The target is a helix-turn-helix domain from Bacillota.

Target sequence: MNINILKTLMEKENISMYRLSKLSGIENKSIWNIVNNKRKDPQISTVVKIAKALDLTNDEFAELCGYRKDD

Starting nanobody, numbered sequentially along the chain: QVQLQESGGGLVQAGGSLRLSCAASERRLSLYDVGWFRQAPGREREFLAQIEFLEDSTYYAESVKDRTTISRDNAKNTVYLEMNNLNADDTGIYFCAASTLGPTSRPEDYLYWGQGTQVTVSS

Computed backbone of the complex, before any changes:
Amino acid sequence: MNINILKTLMEKENISMYRLSKLSGIENKSIWNIVNNKRKDPQISTVVKIAKALDLTNDEFAELCGYRKDD
Amino acid sequence: QVQLQESGGGLVQAGGSLRLSCAASERRLSLYDVGWFRQAPGREREFLAQIEFLEDSTYYAESVKDRTTISRDNAKNTVYLEMNNLNADDTGIYFCAASTLGPTSRPEDYLYWGQGTQVTVSS
């Protein structure tokens, strides 16, 4: 998961780590560890929970996951 | 970006009630704290009510709290404002707005705004 993309998506709408935790159902500590690059390879289910919590488009989800067809 | 559209405005008799709807598109409205404001000609926007994301905690301006209800229907992606016992001072343009900053009555804390709906209370 691309942490810089995650931070950009959160900053765009002023979404705090606390708000993301509540929206995703992921514990505050786990969100903090992900955002601060302490948990470098979260499970796909965790990435999907974050993406759903932020109501991402498919293009935004691909950017979050570091997937681009042309790469 | 959530897009907001108010509806339910129009002409209402003094002593009557209104029910406004704030429908959202492009994003789930449950992501946001949603507030209602109003603006009379030549005056600043006045905070009326807010409903918080997820917990649906509600906050009301003291001047209207006794006759106002804010509510959310996530299945319809819509927030409602009901206000009873209307008088001429309630005439104005009513706006819904979305924030991510928690409880706030300040218009500058709201990221997204609807176009507004006119409410006119007849004398």
């Amino acid at each position: 998961m691309n942490i810089n993309i995650l931070k950009t998506l959160m900053e765009k709408e002023n979404i705090s780590m606390y708000r993301l935790s509540k929206l995703s159902g992921i514990e505050n500590k786990s969100i903090w560890n992900i955002v601060n690059n302490k948990r470098k390879d979260p499970q796909i289910s965790t990435v999907v929970k974050i993406a759903k919590a932020l109501d991402l488009t498919n293009d935004e989800f691909a950017e979050l996951c570091g997937y681009r067809k042309d790469d | 970006q959530v897009q907001l559209q108010e509806s339910g405005g129009g002409l209402v008799q003094a002593g009557g009630s209104l029910r406004l709807s704030c429908a959202a598109s492009e994003r789930r409205l449950s992501l946001y704290d949603v507030g209602w404001f109003r603006q009379a000609p030549g005056r600043e926007r006045e905070f009326l009510a807010q409903i918080e994301f997820l917990e649906d905690s509600t906050y009301y301006a003291e001047s209207v709290k006794d006759r106002t209800t804010i509510s959310r229907d996530n299945a319809k992606n819509t927030v409602y404002l009901e206000m009873n016992n209307l008088n001429a001072d309630d005439t104005g343009i009513y706006f819904c707005a979305a924030s991510t900053l928690g409880p706030t009555s300040r218009p500058e804390d709201y990221l997204y705004w609807g176009q507004g709906t006119q409410v006119t209370v007849s004398s």

All structures and effects on binding described here were computed, and none has been tested by experiment.

The first mutant of the nanobody was R27S+Y32K+L54G. In CDR1, R27 lay against target D55 and formed a salt bridge with target E60, while Y32 touched and hydrogen-bonded to target E13. In CDR2, L54 rested on target K22 and L23. The combination was predicted to be strongly deleterious, and the starting sequence remained the working design. No reliable binding mode emerged, perhaps because a charge pair, an aromatic contact and an aliphatic contact had been removed together.

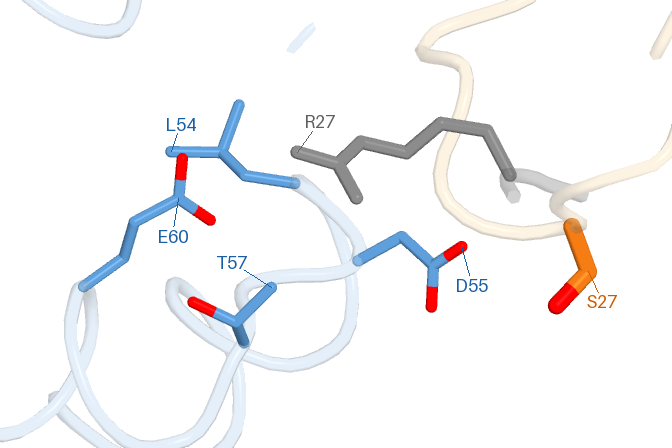
R27S superimposed on the earlier pose near target L54, D55, T57 and E60, with the old side chain gray, the new one orange and target residues blue. Each close-up shows one of several predicted models, with close polar atoms joined by dashes; the description keeps to bonds found in a majority of the models.

L54A+L101R+L111R altered the same CDR2 leucine and two leucines in CDR3, of which L101 grazed target N14 and R19 and L111 lay against target E13. Predicted affinity decreased, and the mutant was dropped. Its placement was uncertain. Alanine offers less nonpolar surface than leucine, and an arginine at 101 might be repelled by target R19, but neither effect was isolated.

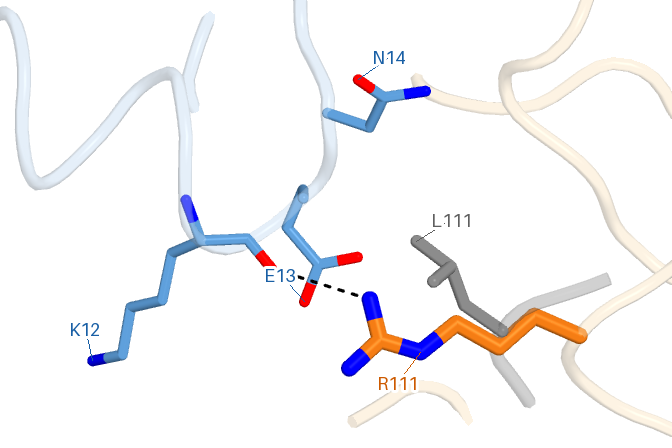
L111R beside target K12, E13 and N14.

In L31V+E55D, the first substitution shortened a CDR1 residue that touched target L23 and hydrogen-bonded through its backbone to target R19. The second shortened a CDR2 glutamate with no lasting target contact. The pair was computed to be highly unfavorable and was not kept. The model could not settle on a complex, and the original contacts do little to explain so large an effect from such conservative substitutions.

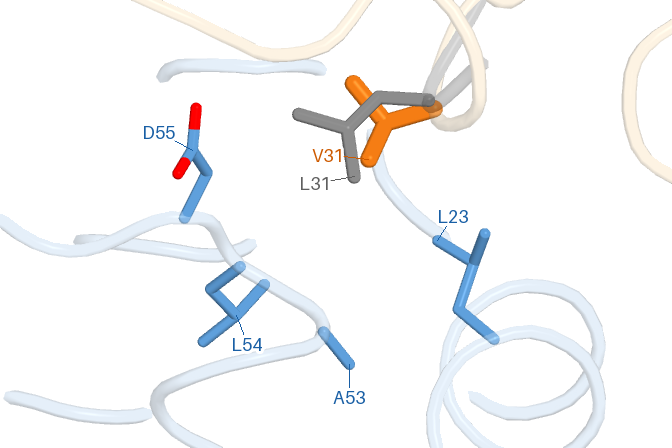
L31V with target L23, A53, L54 and D55.

L54I+L101E introduced β-branching at the leucine resting on target K22 and L23, and an acid at the one skirting target N14 and R19. This mutant was expected to reduce affinity sharply, so the working design stood. It had no well-defined pose. A glutamate near an arginine might seem attractive, but a charge that loses water without gaining a well-aligned partner can be costly.

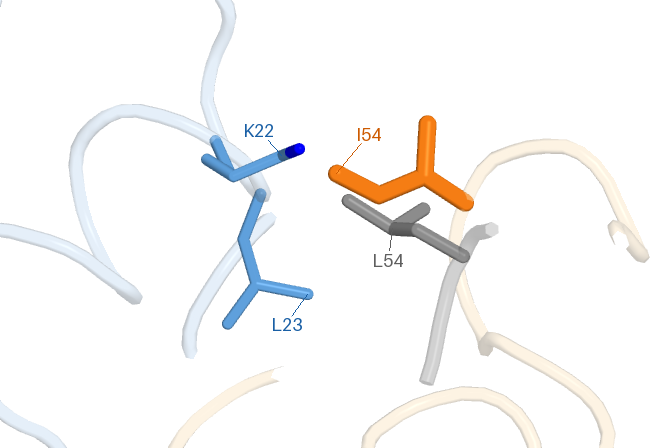
L54I next to target K22 and L23.

R28S+T100Y replaced two well-connected residues. R28 in CDR1 lay against target D55, formed a salt bridge and a backbone hydrogen bond with it, and also bonded to the backbone of target K52. T100 in CDR3 touched target E13 and R19, hydrogen-bonded to the backbone of target E13 and N14, and used its own backbone to bond to target R19. The mutant was predicted to be very harmful and was discarded. No dependable complex was obtained. Serine lacks arginine's reach, and tyrosine probably cannot put its hydroxyl where threonine does.

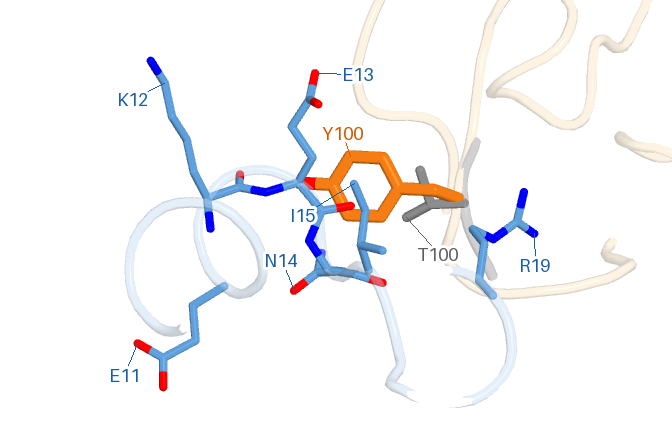
T100Y superimposed on the earlier pose, among target E11, K12, E13, N14, I15 and R19.

R28K+F53G+P103R revisited the arginine paired with target D55. It also removed the CDR2 ring that covered target R19, K22 and L23, and replaced a CDR3 proline that had no regular contact. The combination was predicted to be beneficial and became the working design. K28 kept the backbone bond and packing with target D55, although the salt bridge and the bond to target K52 disappeared. G53 only brushed target R19, and R103 made no lasting contact. Nanobody L54 now reached target R19 and L111 reached target N14, while T100 ceased packing against target E13. Removing the ring may have let its neighbors settle differently, but the gain cannot be assigned to any one substitution.

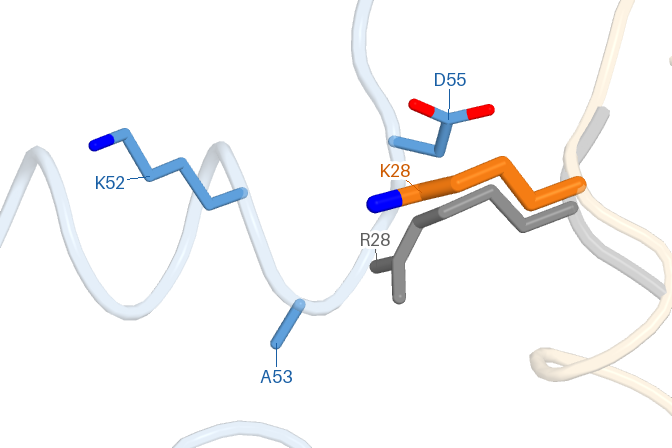
R28K with target K52, A53 and D55.

The next mutant was R27G+D33L+S99A. R27 now hydrogen-bonded to the backbone of target D55 in addition to its earlier contacts. D33 in CDR1 formed a salt bridge with target R19, which S99 in CDR3 touched lightly. Predicted affinity fell steeply, and the substitutions were abandoned. The nanobody could not be placed with confidence, plausibly because neither glycine nor leucine can sustain a salt bridge.

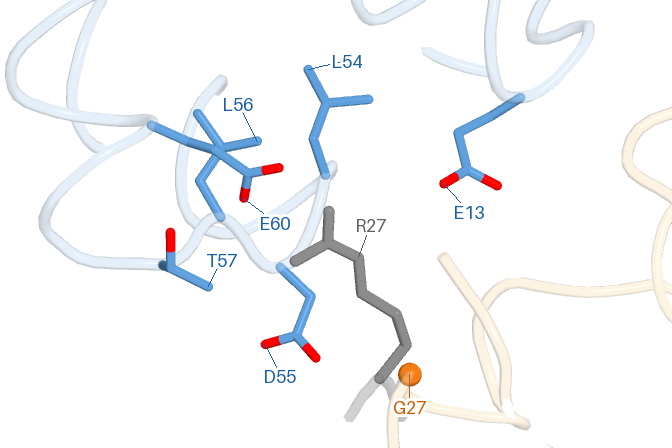
R27G superimposed on the earlier pose near target E13, L54, D55, L56, T57 and E60.

L31V+Y32F+E52N shortened the leucine touching target L23, removed the hydroxyl bonded to target E13, and neutralized a CDR2 glutamate without a steady partner. It was expected to enhance affinity, and all three substitutions were carried forward. V31 lost the contact with target L23 but kept its backbone bond to target R19. F32 still lay against target E13, and N52 remained unengaged. R27 exchanged target E60 for target E13 as its salt-bridge partner and gained a bond to the backbone of target L54. The backbone of framework residue Q1 also bonded to target E13, while L111 drew away from target N14. Loss of the tyrosine hydroxyl may have freed target E13 for these new partners. Since L31V had also appeared in an unfavorable pair, its effect seemed to depend on context.

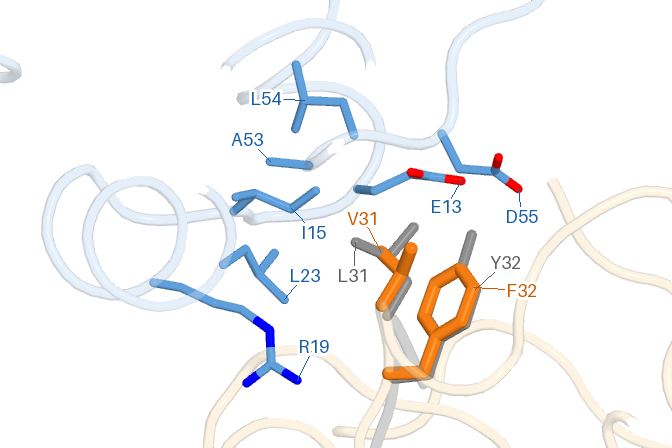
L31V and Y32F with target E13, I15, R19, L23, A53, L54 and D55.

R27K+K28R+V31E swapped the basic residues beside target D55, including the one paired with target E13, and made an acid of the valine whose backbone bonded to target R19. The mutant was computed to be markedly unfavorable and was set aside. Its binding mode was unresolved. Lysine preserves charge but cannot reproduce arginine's spread of hydrogen-bond donors, and a glutamate at 31 might sit poorly near target L23.

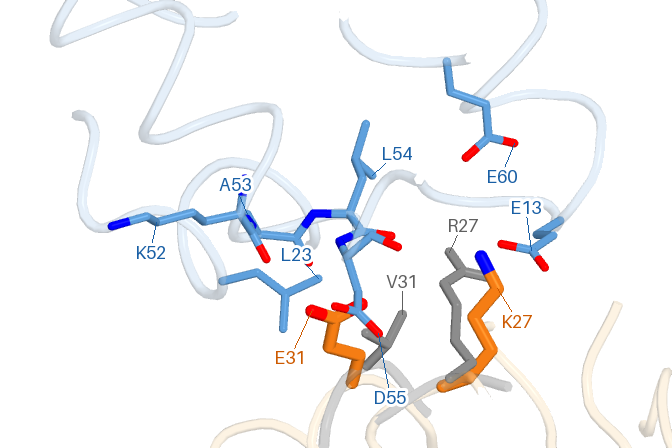
V31E and R27K superimposed on the earlier pose, with target E13, L23, K52, A53, L54, D55 and E60.

L54I+E55D changed adjacent CDR2 residues, the leucine lying across target R19, K22 and L23 and the glutamate with no persistent contact. Predicted affinity increased, and this mutant became the working design. I54 kept its contacts with target R19 and K22 but not L23, and the new aspartate had no steady partner. These contacts do not explain the gain. Both substitutions had previously been in strongly deleterious mutants, a reminder that the result for a combination is not a verdict on each member.

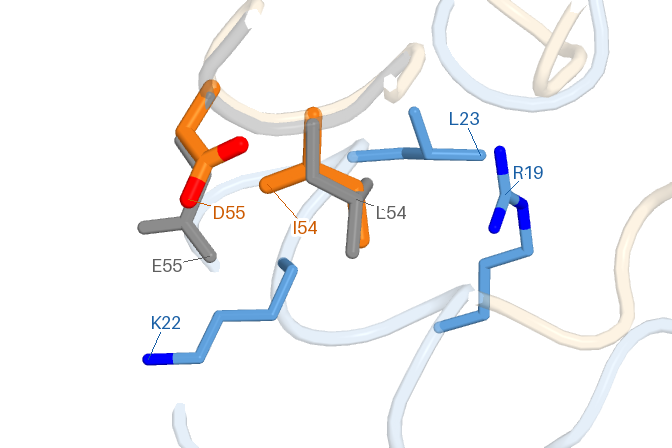
L54I and E55D near target R19, K22 and L23.

R27Y+V31Y placed aromatic rings at the arginine linking target E13, L54 and D55 and at the valine bonded through its backbone to target R19. The pair was predicted to be severely deleterious and was not retained. No convincing pose was found. Tyrosine cannot supply the charge at 27, and its bulk at 31 may have disturbed the close approach of the backbone.

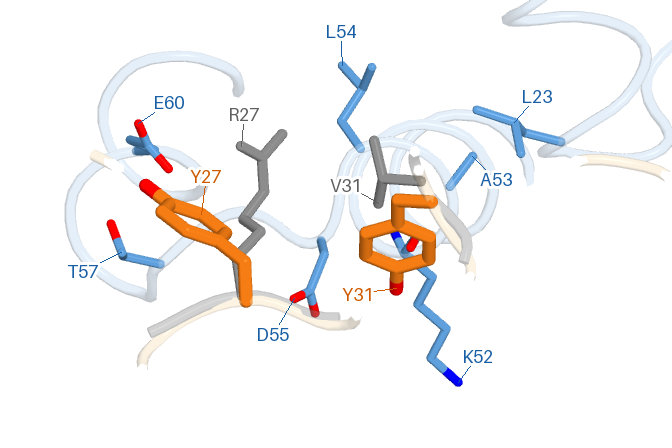
V31Y and R27Y superimposed on the earlier pose, with target L23, K52, A53, L54, D55, T57 and E60.

R27F+F32V+L111I altered three residues that met target E13, the first through a salt bridge and the others through packing. It was expected to reduce affinity greatly, leaving the working design unchanged. The modeled complex was unreliable. The target glutamate would have lost a counter-charge, and the β-branched replacements may have covered its side chain less well.

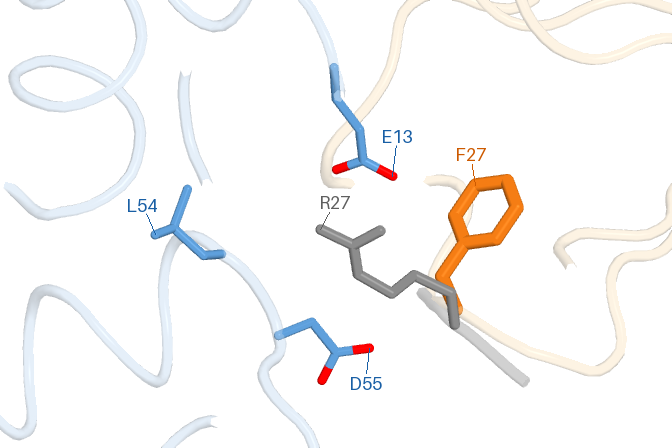
R27F superimposed on the earlier pose beside target E13, L54 and D55.

K28R+F32Y+L111Y restored the original residues at 28, against target D55, and at 32, against target E13, and enlarged the leucine that also touched target E13. The mutant was predicted to be very harmful and was rejected. Here the complex remained well defined. R28 made only the contacts that lysine had made, Y32 regained its hydrogen bond to target E13, and Y111 moved from target E13 to touch and bond to target N14. R27 recovered its salt bridge with target E60, but lost its bond to the backbone of target D55 and came close to the like charge of target K12. Q1 also lost its bond to target E13. The new hydrogen bonds may have come at the price of a poorer arrangement around R27.

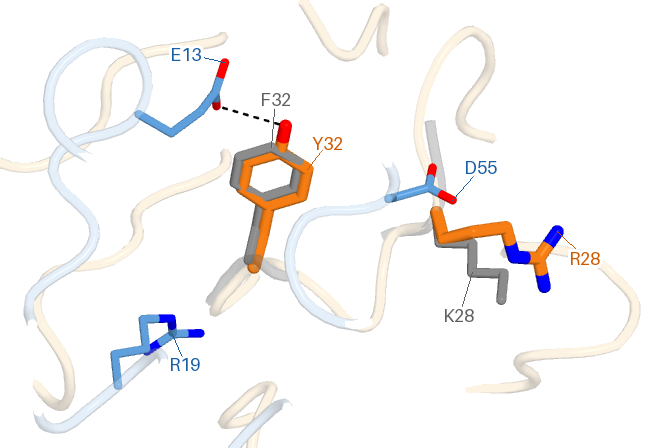
F32Y and K28R with target E13, R19 and D55.

G53R+I54M lengthened the glycine that brushed target R19 and the isoleucine resting on target R19 and K22. Predicted affinity decreased substantially, and neither substitution was kept. The model gave no trustworthy placement. An arginine at 53 would face an already basic stretch of target helix, so repulsion is a reasonable explanation, although methionine may have contributed.

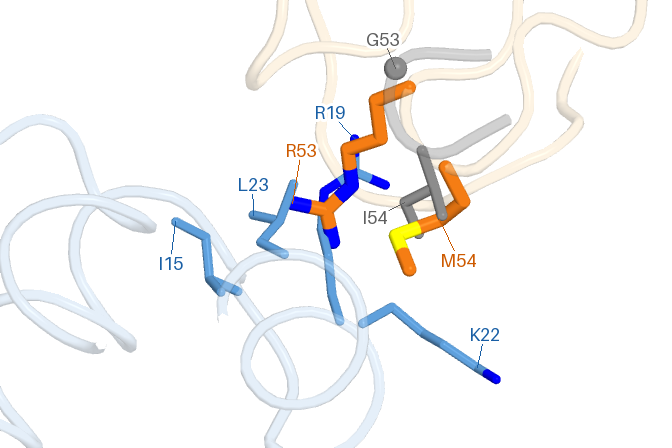
I54M and G53R superimposed on the earlier pose, with target I15, R19, K22 and L23.

R27P+F32L+Y112R again changed the salt-bridging arginine and the ring against target E13, together with a CDR3 tyrosine that touched and hydrogen-bonded to the same glutamate. The combination was computed to be strongly unfavorable and went no further. Its pose was indeterminate. A new positive charge at 112 apparently could not make up for losing the arginine and both rings, and proline may also have constrained CDR1.

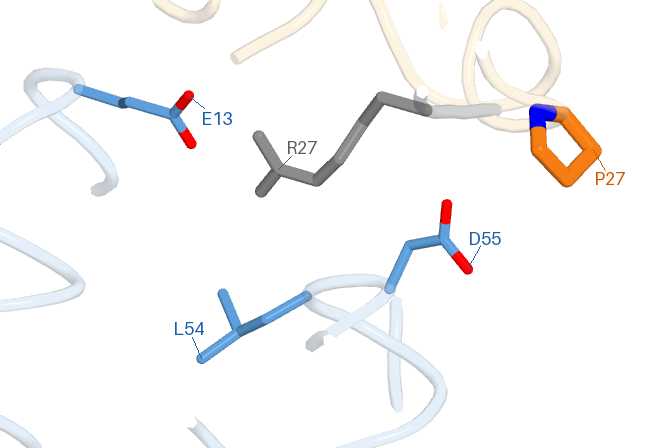
R27P superimposed on the earlier pose near target E13, L54 and D55.

D33G+G53R+L101M replaced the aspartate paired with target R19, the glycine beside that arginine, and a leucine now only grazing target N14. It was expected to reduce affinity considerably and was not adopted. No consistent complex resulted. Removing an acid while adding a base probably made the nanobody less complementary to target R19.

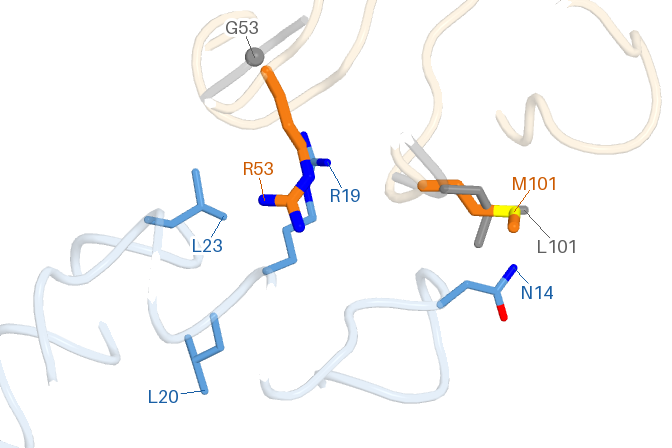
L101M and G53R superimposed on the earlier pose, with target N14, R19, L20 and L23.

R27P+V31I+L111F put proline in place of the arginine spanning target E13, L54 and D55, and enlarged both the valine bonded to target R19 and the leucine against target E13. The mutant was predicted to be highly deleterious, and the working design was retained. Its orientation was uncertain. As in the other mutants lacking R27, loss of that residue's polar contacts was a likely cause, though never one examined alone.

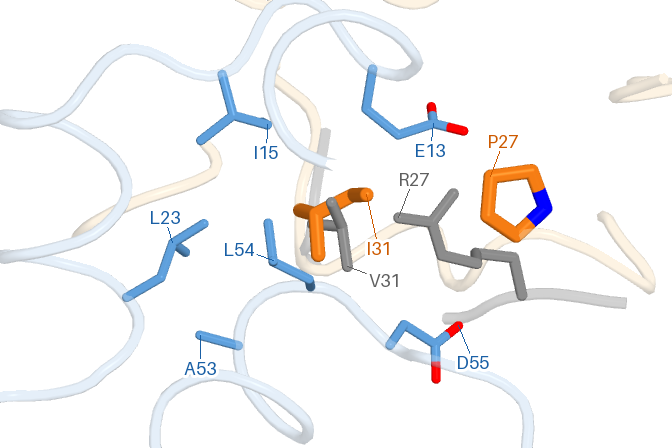
V31I and R27P with target E13, I15, L23, A53, L54 and D55.

T100L+L101V changed neighboring CDR3 residues. T100 lay against target I15 and R19 and retained its hydrogen bonds to target E13, N14 and R19, whereas L101 only skimmed target N14. Predicted affinity dropped sharply, and the pair was discarded. The model yielded no credible pose. Leucine has no hydroxyl to offer the target backbone, so this result and the earlier one with tyrosine both suggest a need for a small polar side chain at 100.

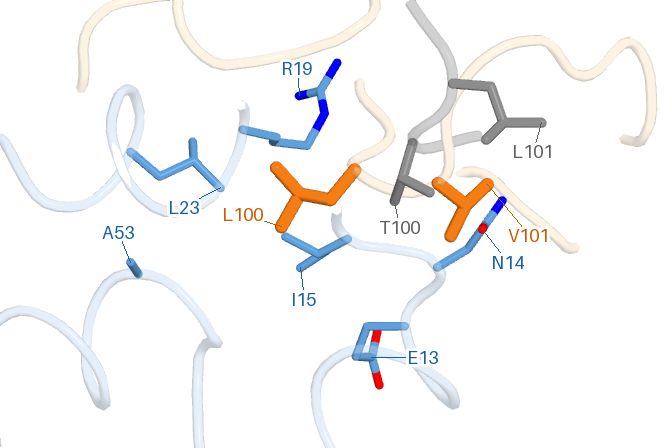
T100L and L101V among target E13, N14, I15, R19, L23 and A53.

The best design overall carried R28K+L31V+Y32F+E52N+F53G+L54I+E55D+P103R. It was predicted to bind far better than the starting nanobody, with a confidently modeled interface.

Final sequence: QVQLQESGGGLVQAGGSLRLSCAASERKLSVFDVGWFRQAPGREREFLAQINGIDDSTYYAESVKDRTTISRDNAKNTVYLEMNNLNADDTGIYFCAASTLGRTSRPEDYLYWGQGTQVTVSS

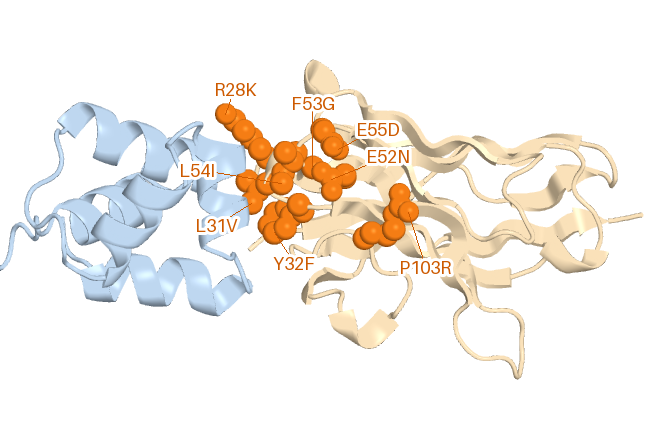
The whole final complex, with the target pale blue, the nanobody pale orange and side chains that differ from the start as orange spheres.

The predictions favor a binder organized around target E13, R19 and D55. For target E13, they favor a salt bridge from R27, packing from F32 and L111, and hydrogen bonds from Y112 and the Q1 backbone. R27 also reaches the backbone of target L54 and D55, where K28 adds packing and a backbone bond. For target R19, they favor an acid at 33, backbone bonds from V31 and T100, and an aliphatic residue such as isoleucine at 54 that also covers target K22. The small hydroxyl-bearing side chain at 100 suits the target backbone at E13 and N14. Packing on target L23 and the salt bridge to target E60 appeared dispensable.

The predictions argue against replacing R27, D33 or T100, putting an acid or a large ring at 31, or placing arginine at 53 opposite the basic helix. Every mutant that altered L101 or L111 was also computed to be unfavorable. Because substitutions were always made in groups, these preferences are inferences, best supported where several different replacements pointed the same way.